# Mutating a helical minibinder against a MerR-type domain

A tyrosine, offering both a flat aromatic face and a hydrogen-bonding hydroxyl, sat among charged and aliphatic side chains on the target, an HTH merR-type domain-containing protein from Bacillales. The binder was a helical miniprotein of 68 residues.

Target sequence: MQRFKIDDVAKETGLTKRTIRYYEEIGLIKPPERSEKGTRLYTKEDVEQLKKVIAAREVLGFSLQELHHFLTLKKAIESHHFEYRNAVDQDEKKQELQNIASILRKQIDMLEQKMKKMLELKNELEQLEQRVQTILQEEERRG

Starting binder: SNEEFLSFLFDEIDLMLEIIAAIEAAGGDIDEYDELFDELVSVLAKGKYSDEDREEAERIIREFIELL

In silico complex, binder last:
């Protein structure tokens, strides 16, 4: 069981220590265990979760507010799943599944909005590329 | 509203991060800035904001600006 101090995590992730503490406080990673002296001790799993947050921000273009919201929805799903598993009444079980489905739709909608923006940019670049190709064809004809 | 204030806090914290990084790159002492940053993150983490929380956030931001 290997533990990492915040300096090691910062070096591995490229994040400042300040940013790592910030992500912890807003719930993007779990609170780390503490040594006898109170020093934060991170697991390999914590480092991997930080790398996922970095990728979501840098590669997929999620804001921290969007990530925070997405994770809040995930926690709500987990809560409804717990209630579903413990419910005895069939109407209650059905309601919990409907709640989960509604929340999943919200998460899917968030992803669809990101995909829509990316598609719009792609279409704009394709239109520009086509205009450039047309100009190139005209220059070849003159030549 | 609570959602508007939450969005404001995320934006403000992002700006503080950029400013602290710039001060650090210039060789400046960031300790007081970092302390105020941590205080504002603690307010953000509450998720629901009383009038007292809003006043506390405003004070923290004012103090951060005064250090500049």

All structures were predicted, and each outcome came from comparing those computed interfaces, not from measurement. Mutations were always in the binder, and each mutant was built on and judged against the incumbent, the best design so far.

## 1. Leu6 and Ile23

The first mutant had glutamine in place of Leu6 and leucine in place of Ile23, both in helix 1. Their original contacts were unknown, since the starting binder could not be placed reliably on the target.

Predicted binding was improved, and this became the incumbent. Gln6 grazed the target's Gln65 and His68, while Leu23 made no consistent contact. An amide may have suited that polar edge, although neither mutation was tested alone.

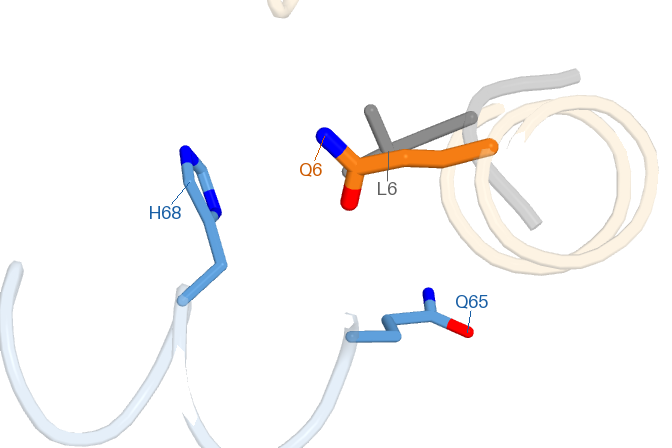
Glutamine in place of Leu6 near target Gln65 and His68, with the old side chain gray, the new one orange and target residues blue. Dashes in these pictures mark polar contacts in a single prediction; the text follows the consensus of the predictions, so the two can differ.

## 2. Ile13 and Asp14

Helix 1 received threonine in place of Ile13, which rested against target Tyr22, and glutamate in place of Asp14, which only brushed it.

Predicted binding was essentially unchanged, so the incumbent stayed. Thr13 packed against Tyr22 and hydrogen-bonded to it, while the longer Glu14 touched target Tyr22 and Leu64 and formed a salt bridge with Arg57. The binder's Leu44 lost its contact with Tyr22, possibly offsetting those additions.

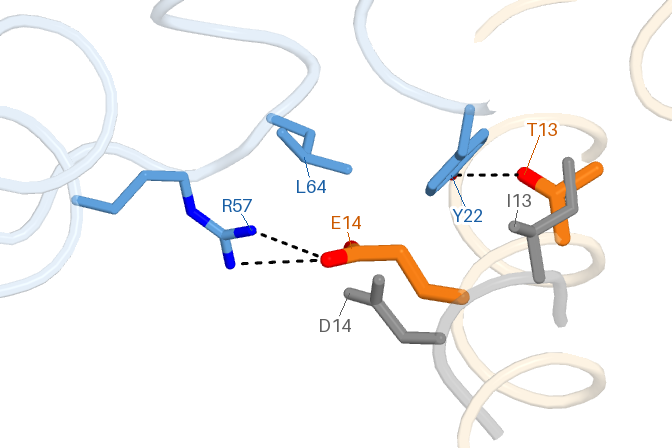
Threonine in place of Ile13 and glutamate in place of Asp14, with target Tyr22, Arg57 and Leu64.

## 3. Ile13 and Glu66

Threonine in place of Ile13, against target Tyr22, was next paired with serine in place of Glu66, a helix 3 residue with no regular target partner.

The pair was expected to reduce affinity and was dropped. Thr13 again hydrogen-bonded to Tyr22, and binder Leu44 again left that ring, while binder Asp14 and Leu17 gained contacts with target Leu64 and Thr19, respectively. These shifts did not clearly explain the decline.

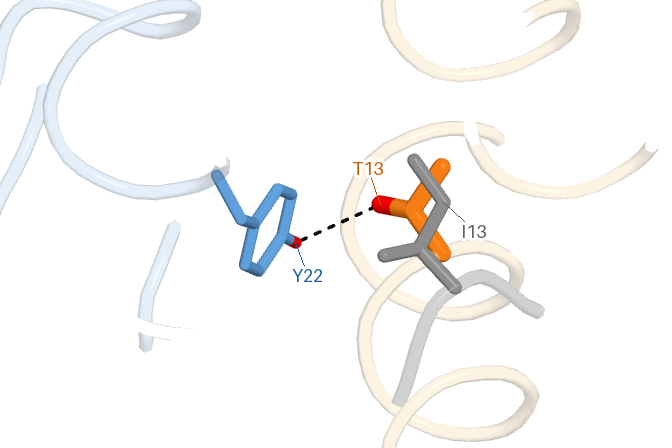
Threonine in place of Ile13, beside target Tyr22.

## 4. Ile13 and Ala45

This mutant carried arginine in place of Ile13, on target Tyr22, and tryptophan in place of Ala45, which lay against target Glu25 from helix 2.

Predicted binding was greatly reduced, and no reliable bound arrangement remained. Both replacements were much larger than the originals, so either could have crowded the interface.

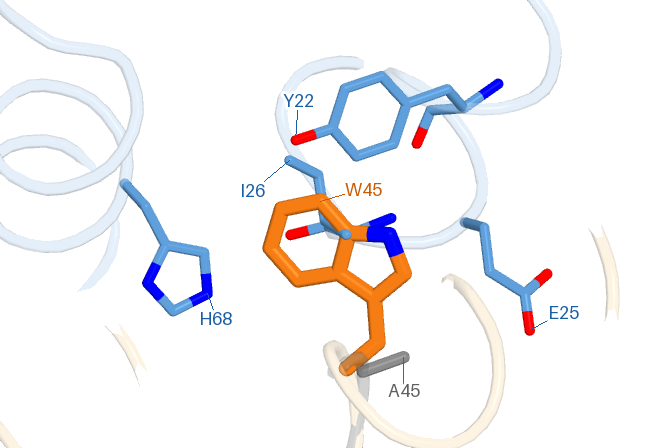
Tryptophan in place of Ala45, overlaid on the incumbent's pose, with target Tyr22, Glu25, Ile26 and His68.

## 5. Phe10 and Ala45

Histidine in place of Phe10 came with asparagine in place of Ala45. From helix 1, Phe10 had nestled among target Ile26, Leu64, Gln65 and His68, while Ala45 touched target Glu25.

The combination was predicted to diminish binding sharply, leaving the binder's position uncertain. A more polar ring probably suited the partly hydrophobic pocket poorly, though the asparagine may also have contributed.

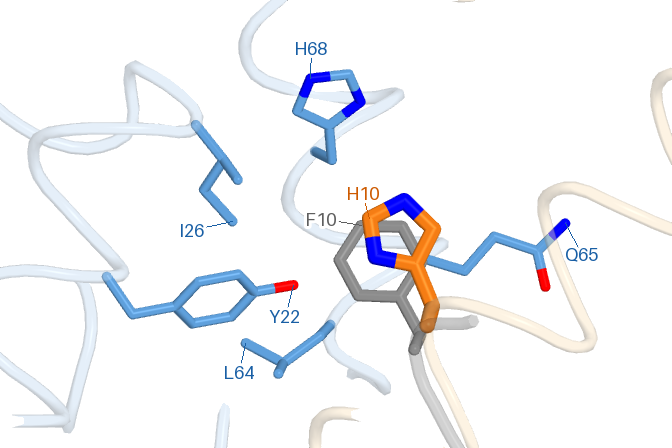
Histidine in place of Phe10, with target Tyr22, Ile26, Leu64, Gln65 and His68.

## 6. Asp14, Ala21 and Ile30

Here helix 1 had glutamate in place of Asp14 and asparagine in place of Ala21, and the following loop had valine in place of Ile30. Asp14 had skimmed target Tyr22 and Ile30 target Arg18, while Ala21 had no persistent contact.

This set was expected to enhance affinity, and all three mutations were kept. Glu14 hydrogen-bonded to Tyr22 and paired with target Arg57, Asn21 hydrogen-bonded to Arg18, and Val30 still only grazed Arg18. The new polar bonds may have outweighed the loss of binder Asp34's salt bridge to target Arg21 and binder Leu44's packing against Tyr22.

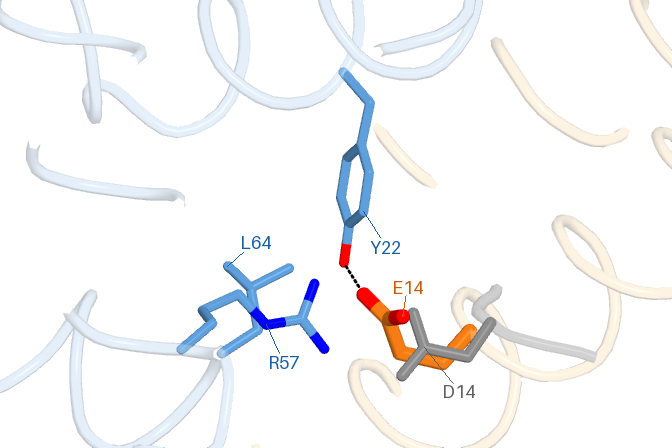
Glutamate in place of Asp14, with target Tyr22, Arg57 and Leu64.

## 7. Ile13, Glu24 and Ala45

The mutations were arginine in place of Ile13, leucine in place of Glu24 and threonine in place of Ala45. Glu24, in helix 1, had formed a salt bridge with target Arg18, while Ile13 and Ala45 touched target Tyr22 and Glu25, respectively.

Predicted binding was severely reduced, with no convincing complex. Removing an acid and adding an arginine plausibly worked against a site already bearing arginines.

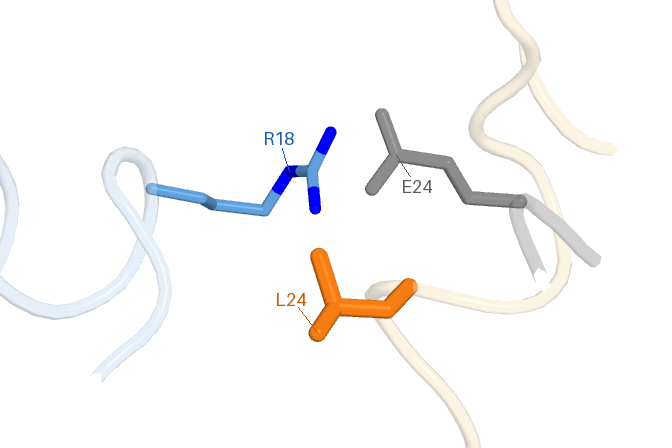
Leucine in place of Glu24, overlaid on the incumbent's pose, with target Arg18.

## 8. Ile20, Asp34 and Phe37

Glutamate in place of Ile20 in helix 1 joined tyrosine in place of Asp34 and tryptophan in place of Phe37 in helix 2. All the originals had contacted target Arg18, Asp34 through a salt bridge, and Phe37 also leaned on target Tyr22.

Together they were expected to reduce affinity greatly, and the mutant had no dependable placement. Lost charge pairing and bulkier rings around Arg18 were possible causes.

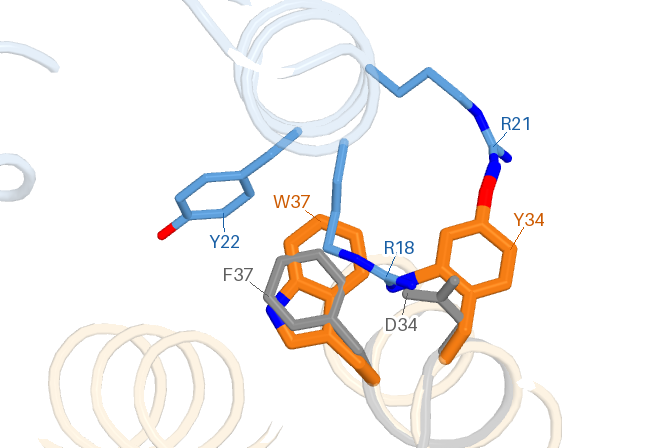
Tyrosine in place of Asp34 and tryptophan in place of Phe37, with target Arg18, Arg21 and Tyr22.

## 9. Ile13, Glu14 and Phe37

This mutant had alanine in place of Ile13, glutamine in place of Glu14 and valine in place of Phe37. Each original had touched target Tyr22, with Glu14 also reaching target Arg57 and Phe37 target Arg18.

A large reduction in predicted binding followed, and the interface became undefined. Shrinking the hydrophobic side chains likely removed much of the packing around Tyr22.

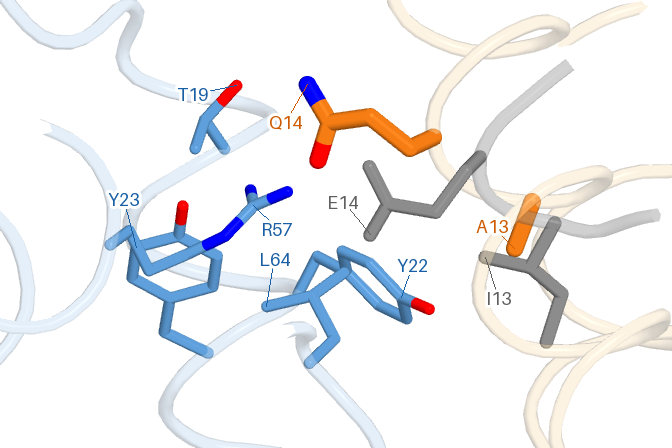
Alanine in place of Ile13 and glutamine in place of Glu14, with target Thr19, Tyr22, Tyr23, Arg57 and Leu64.

## 10. Glu14 and Leu68

Lysine in place of Glu14 reversed the charge of a residue bonded to target Tyr22 and Arg57. It came with glutamine in place of Leu68, at the binder's C-terminus and without a stable target contact.

These mutations were predicted to boost binding, and both entered the incumbent. Neither new side chain engaged the target consistently, so the contacts left the gain unexplained. The Arg57 salt bridge was apparently dispensable.

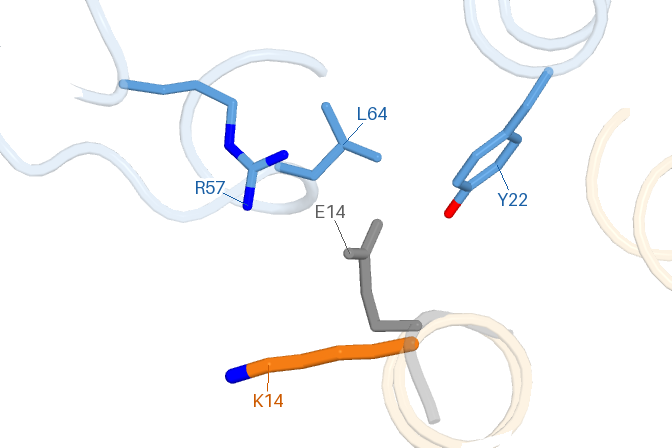
Lysine in place of Glu14, with target Tyr22, Arg57 and Leu64.

## 11. Leu17 and Glu24

Helix 1 took isoleucine in place of Leu17, which lay against target Arg18, and proline in place of Glu24, which paired with that arginine's charge.

Predicted binding was heavily reduced, and no credible pose emerged. Proline cannot form a salt bridge or donate a backbone hydrogen bond within a helix, making it the likelier, though unproven, cause.

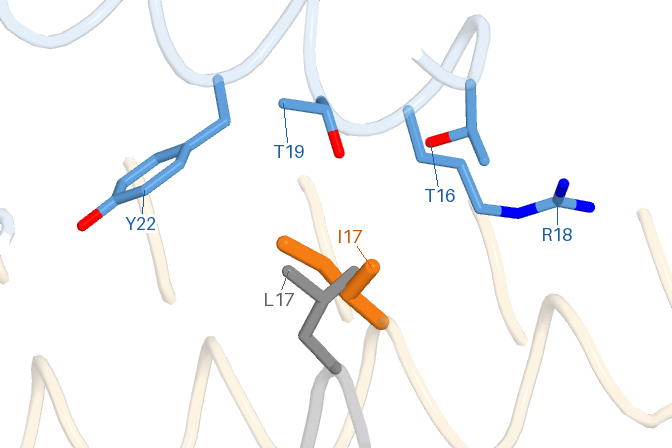
Isoleucine in place of Leu17, with target Thr16, Arg18, Thr19 and Tyr22.

## 12. Phe10 and Glu24

Histidine in place of Phe10 returned, now with threonine in place of Glu24. The originals had occupied the target's Ile26 and Leu64 pocket and bridged to its Arg18, respectively.

The mutant was predicted to diminish binding drastically and could not be positioned with confidence. Weaker hydrophobic packing, a missing charge pair or both could have been responsible.

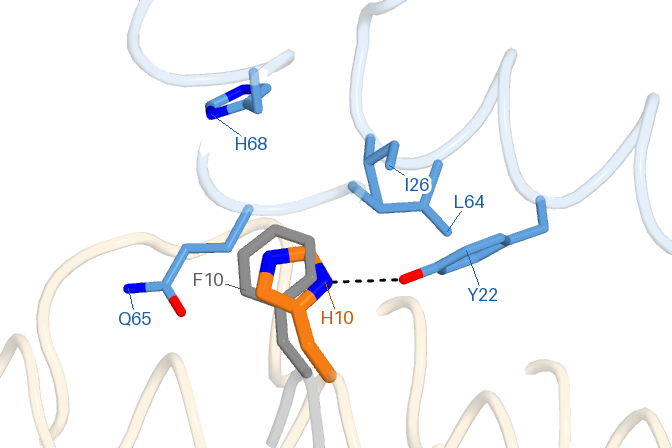
Histidine in place of Phe10, among target Tyr22, Ile26, Leu64, Gln65 and His68.

## 13. Lys14 and Leu17

Next came glutamate in place of Lys14, which had no regular partner, and aspartate in place of Leu17, which rested on target Arg18.

Expected affinity stayed about level, and the incumbent was retained. Glu14 only brushed target Tyr22, Arg57 and Leu64, while Asp17 formed a salt bridge with Arg18. Arginine offers both a hydrocarbon stem and a charged tip, so charge pairing may have substituted for packing.

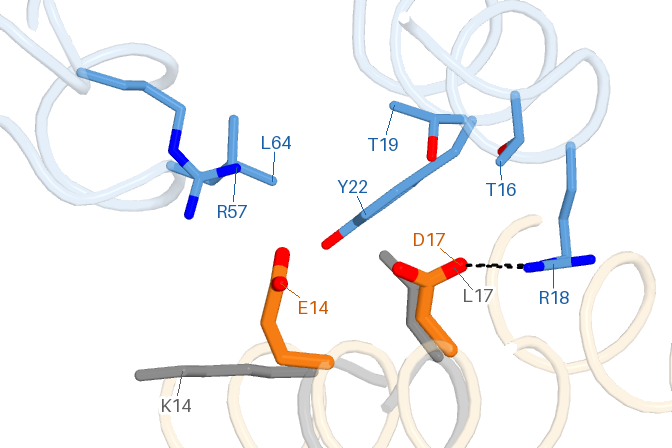
Glutamate in place of Lys14 and aspartate in place of Leu17, with target Thr16, Arg18, Thr19, Tyr22, Arg57 and Leu64.

## 14. Leu15 and Ile20

In helix 1, arginine in place of Leu15, which made no lasting target contact, accompanied valine in place of Ile20, which touched target Arg18.

Predicted binding was improved, and both were carried forward. Arg15 found no steady partner, and Val20 still lay against Arg18. Binder Asn21 gained packing and a hydrogen bond with target Thr16, and binder Asp34 recovered its salt bridge to target Arg21. The smaller valine perhaps let the helices settle differently, but its effect was not isolated.

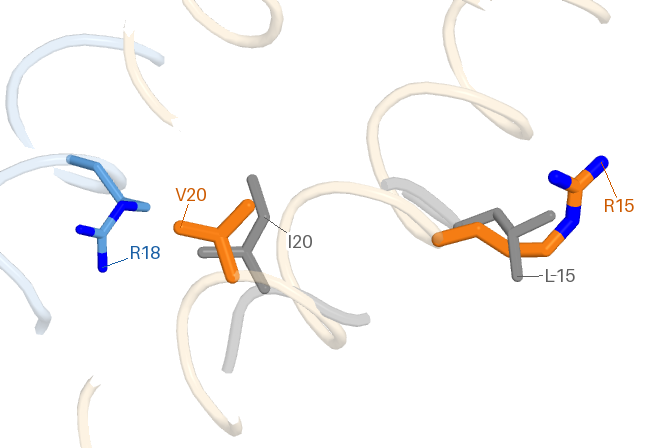
Arginine in place of Leu15 and valine in place of Ile20, with target Arg18.

## 15. Ile13 and Lys14

Threonine in place of Ile13, the neighbor of target Tyr22, was combined with glutamate in place of the unengaged Lys14.

With predicted binding roughly unchanged, neither was adopted. Both new residues packed against Tyr22, Thr13 adding a hydrogen bond, and Glu14 also touched target Leu64 and bridged to Arg57. Binder Leu17 and Asn21 reached target Thr19. However, binder Phe10 lost target Ile26, and binder Leu44 lost its restored contact with Tyr22, suggesting a trade of hydrophobic packing for polar bonds.

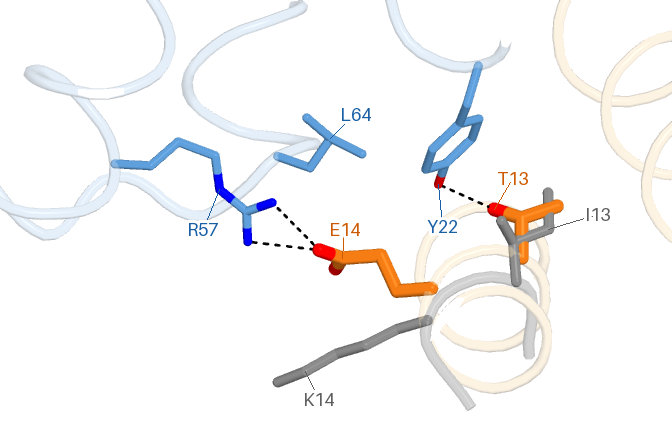
Threonine in place of Ile13 and glutamate in place of Lys14, with target Tyr22, Arg57 and Leu64.

## 16. Phe10 and Leu17

This mutant had leucine in place of Phe10, in the target's Ile26 and Leu64 pocket, and histidine in place of Leu17, against target Arg18.

The pair was expected to reduce affinity steeply, and no trustworthy complex was found. Leucine may have lacked the ring's broad surface, or histidine may have fitted poorly beside Arg18.

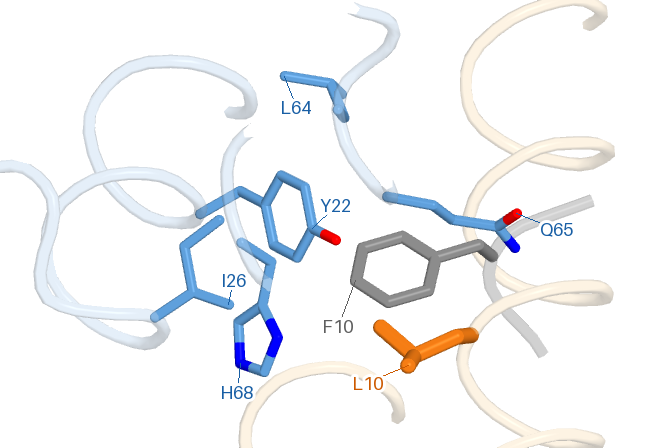
Leucine in place of Phe10, with target Tyr22, Ile26, Leu64, Gln65 and His68.

## 17. Phe10 and Val20

Threonine in place of Phe10, in that same pocket, came with methionine in place of Val20, which rested on target Arg18.

Predicted binding was greatly reduced, with no well-defined interface. Small, polar threonine probably left the pocket underfilled, although the longer methionine could also have interfered.

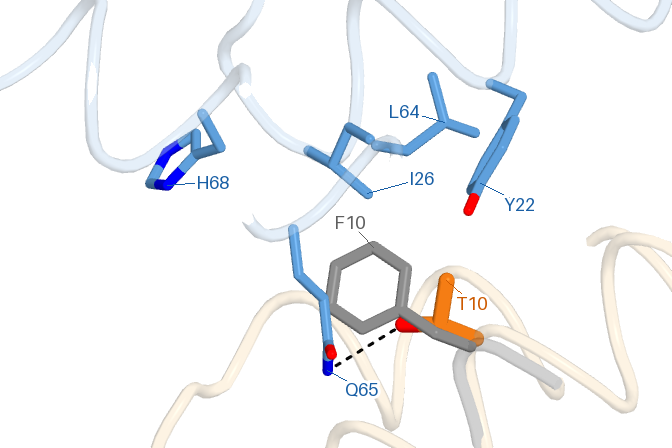
Threonine in place of Phe10, with target Tyr22, Ile26, Leu64, Gln65 and His68.

## The best design and what the predictions favored

Mutant 14 was the overall best, with a confidently modelled interface and predicted binding far above the start. It carried Gln6, Lys14, Arg15, Val20, Asn21, Leu23, Val30 and Gln68.

Final binder: SNEEFQSFLFDEIKRMLEIVNALEAAGGDVDEYDELFDELVSVLAKGKYSDEDREEAERIIREFIELQ

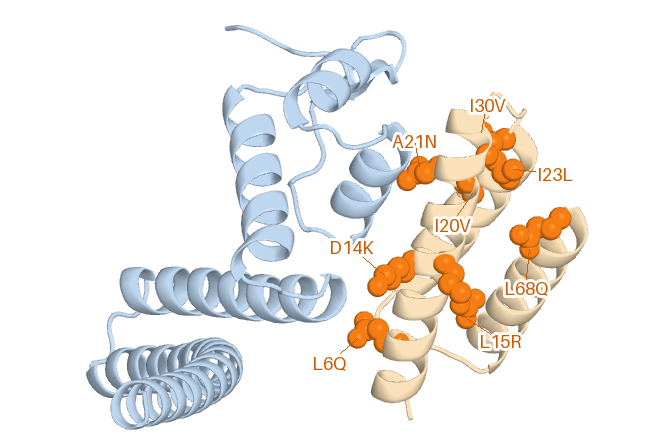
The final complex, with the target pale blue, the binder pale orange and side chains that differ from the start as orange spheres.

The predictions favored a hydrophobic patch on the binder. Phe10 sat among target Ile26, Leu64, Gln65 and His68, with binder Ser7 hydrogen-bonded to Gln65. The binder's Ile13, Phe37, Val41 and Leu44 surrounded target Tyr22, and its small Ala45 met target Glu25.

Beside that patch, they favored acids facing the target's arginines: Glu24 to Arg18, Asp38 to Arg21, and Asp34 to both. Binder Leu17, Val20 and Phe37 packed along Arg18, although aspartate appeared tolerable at position 17. The amide of binder Asn21 hydrogen-bonded to target Thr16 and Arg18.

Because mutations always came in combination, the cautions were inferences. The predictions disfavored mutants that replaced binder Phe10 or Phe37, removed the acid at 24 or 34, enlarged Ala45, or put arginine or alanine at 13. Extra polar bonds from positions 13 and 14 brought no consistent predicted gain, so preserving the packing around target Tyr22 and the acids around Arg18 looked like the better priority.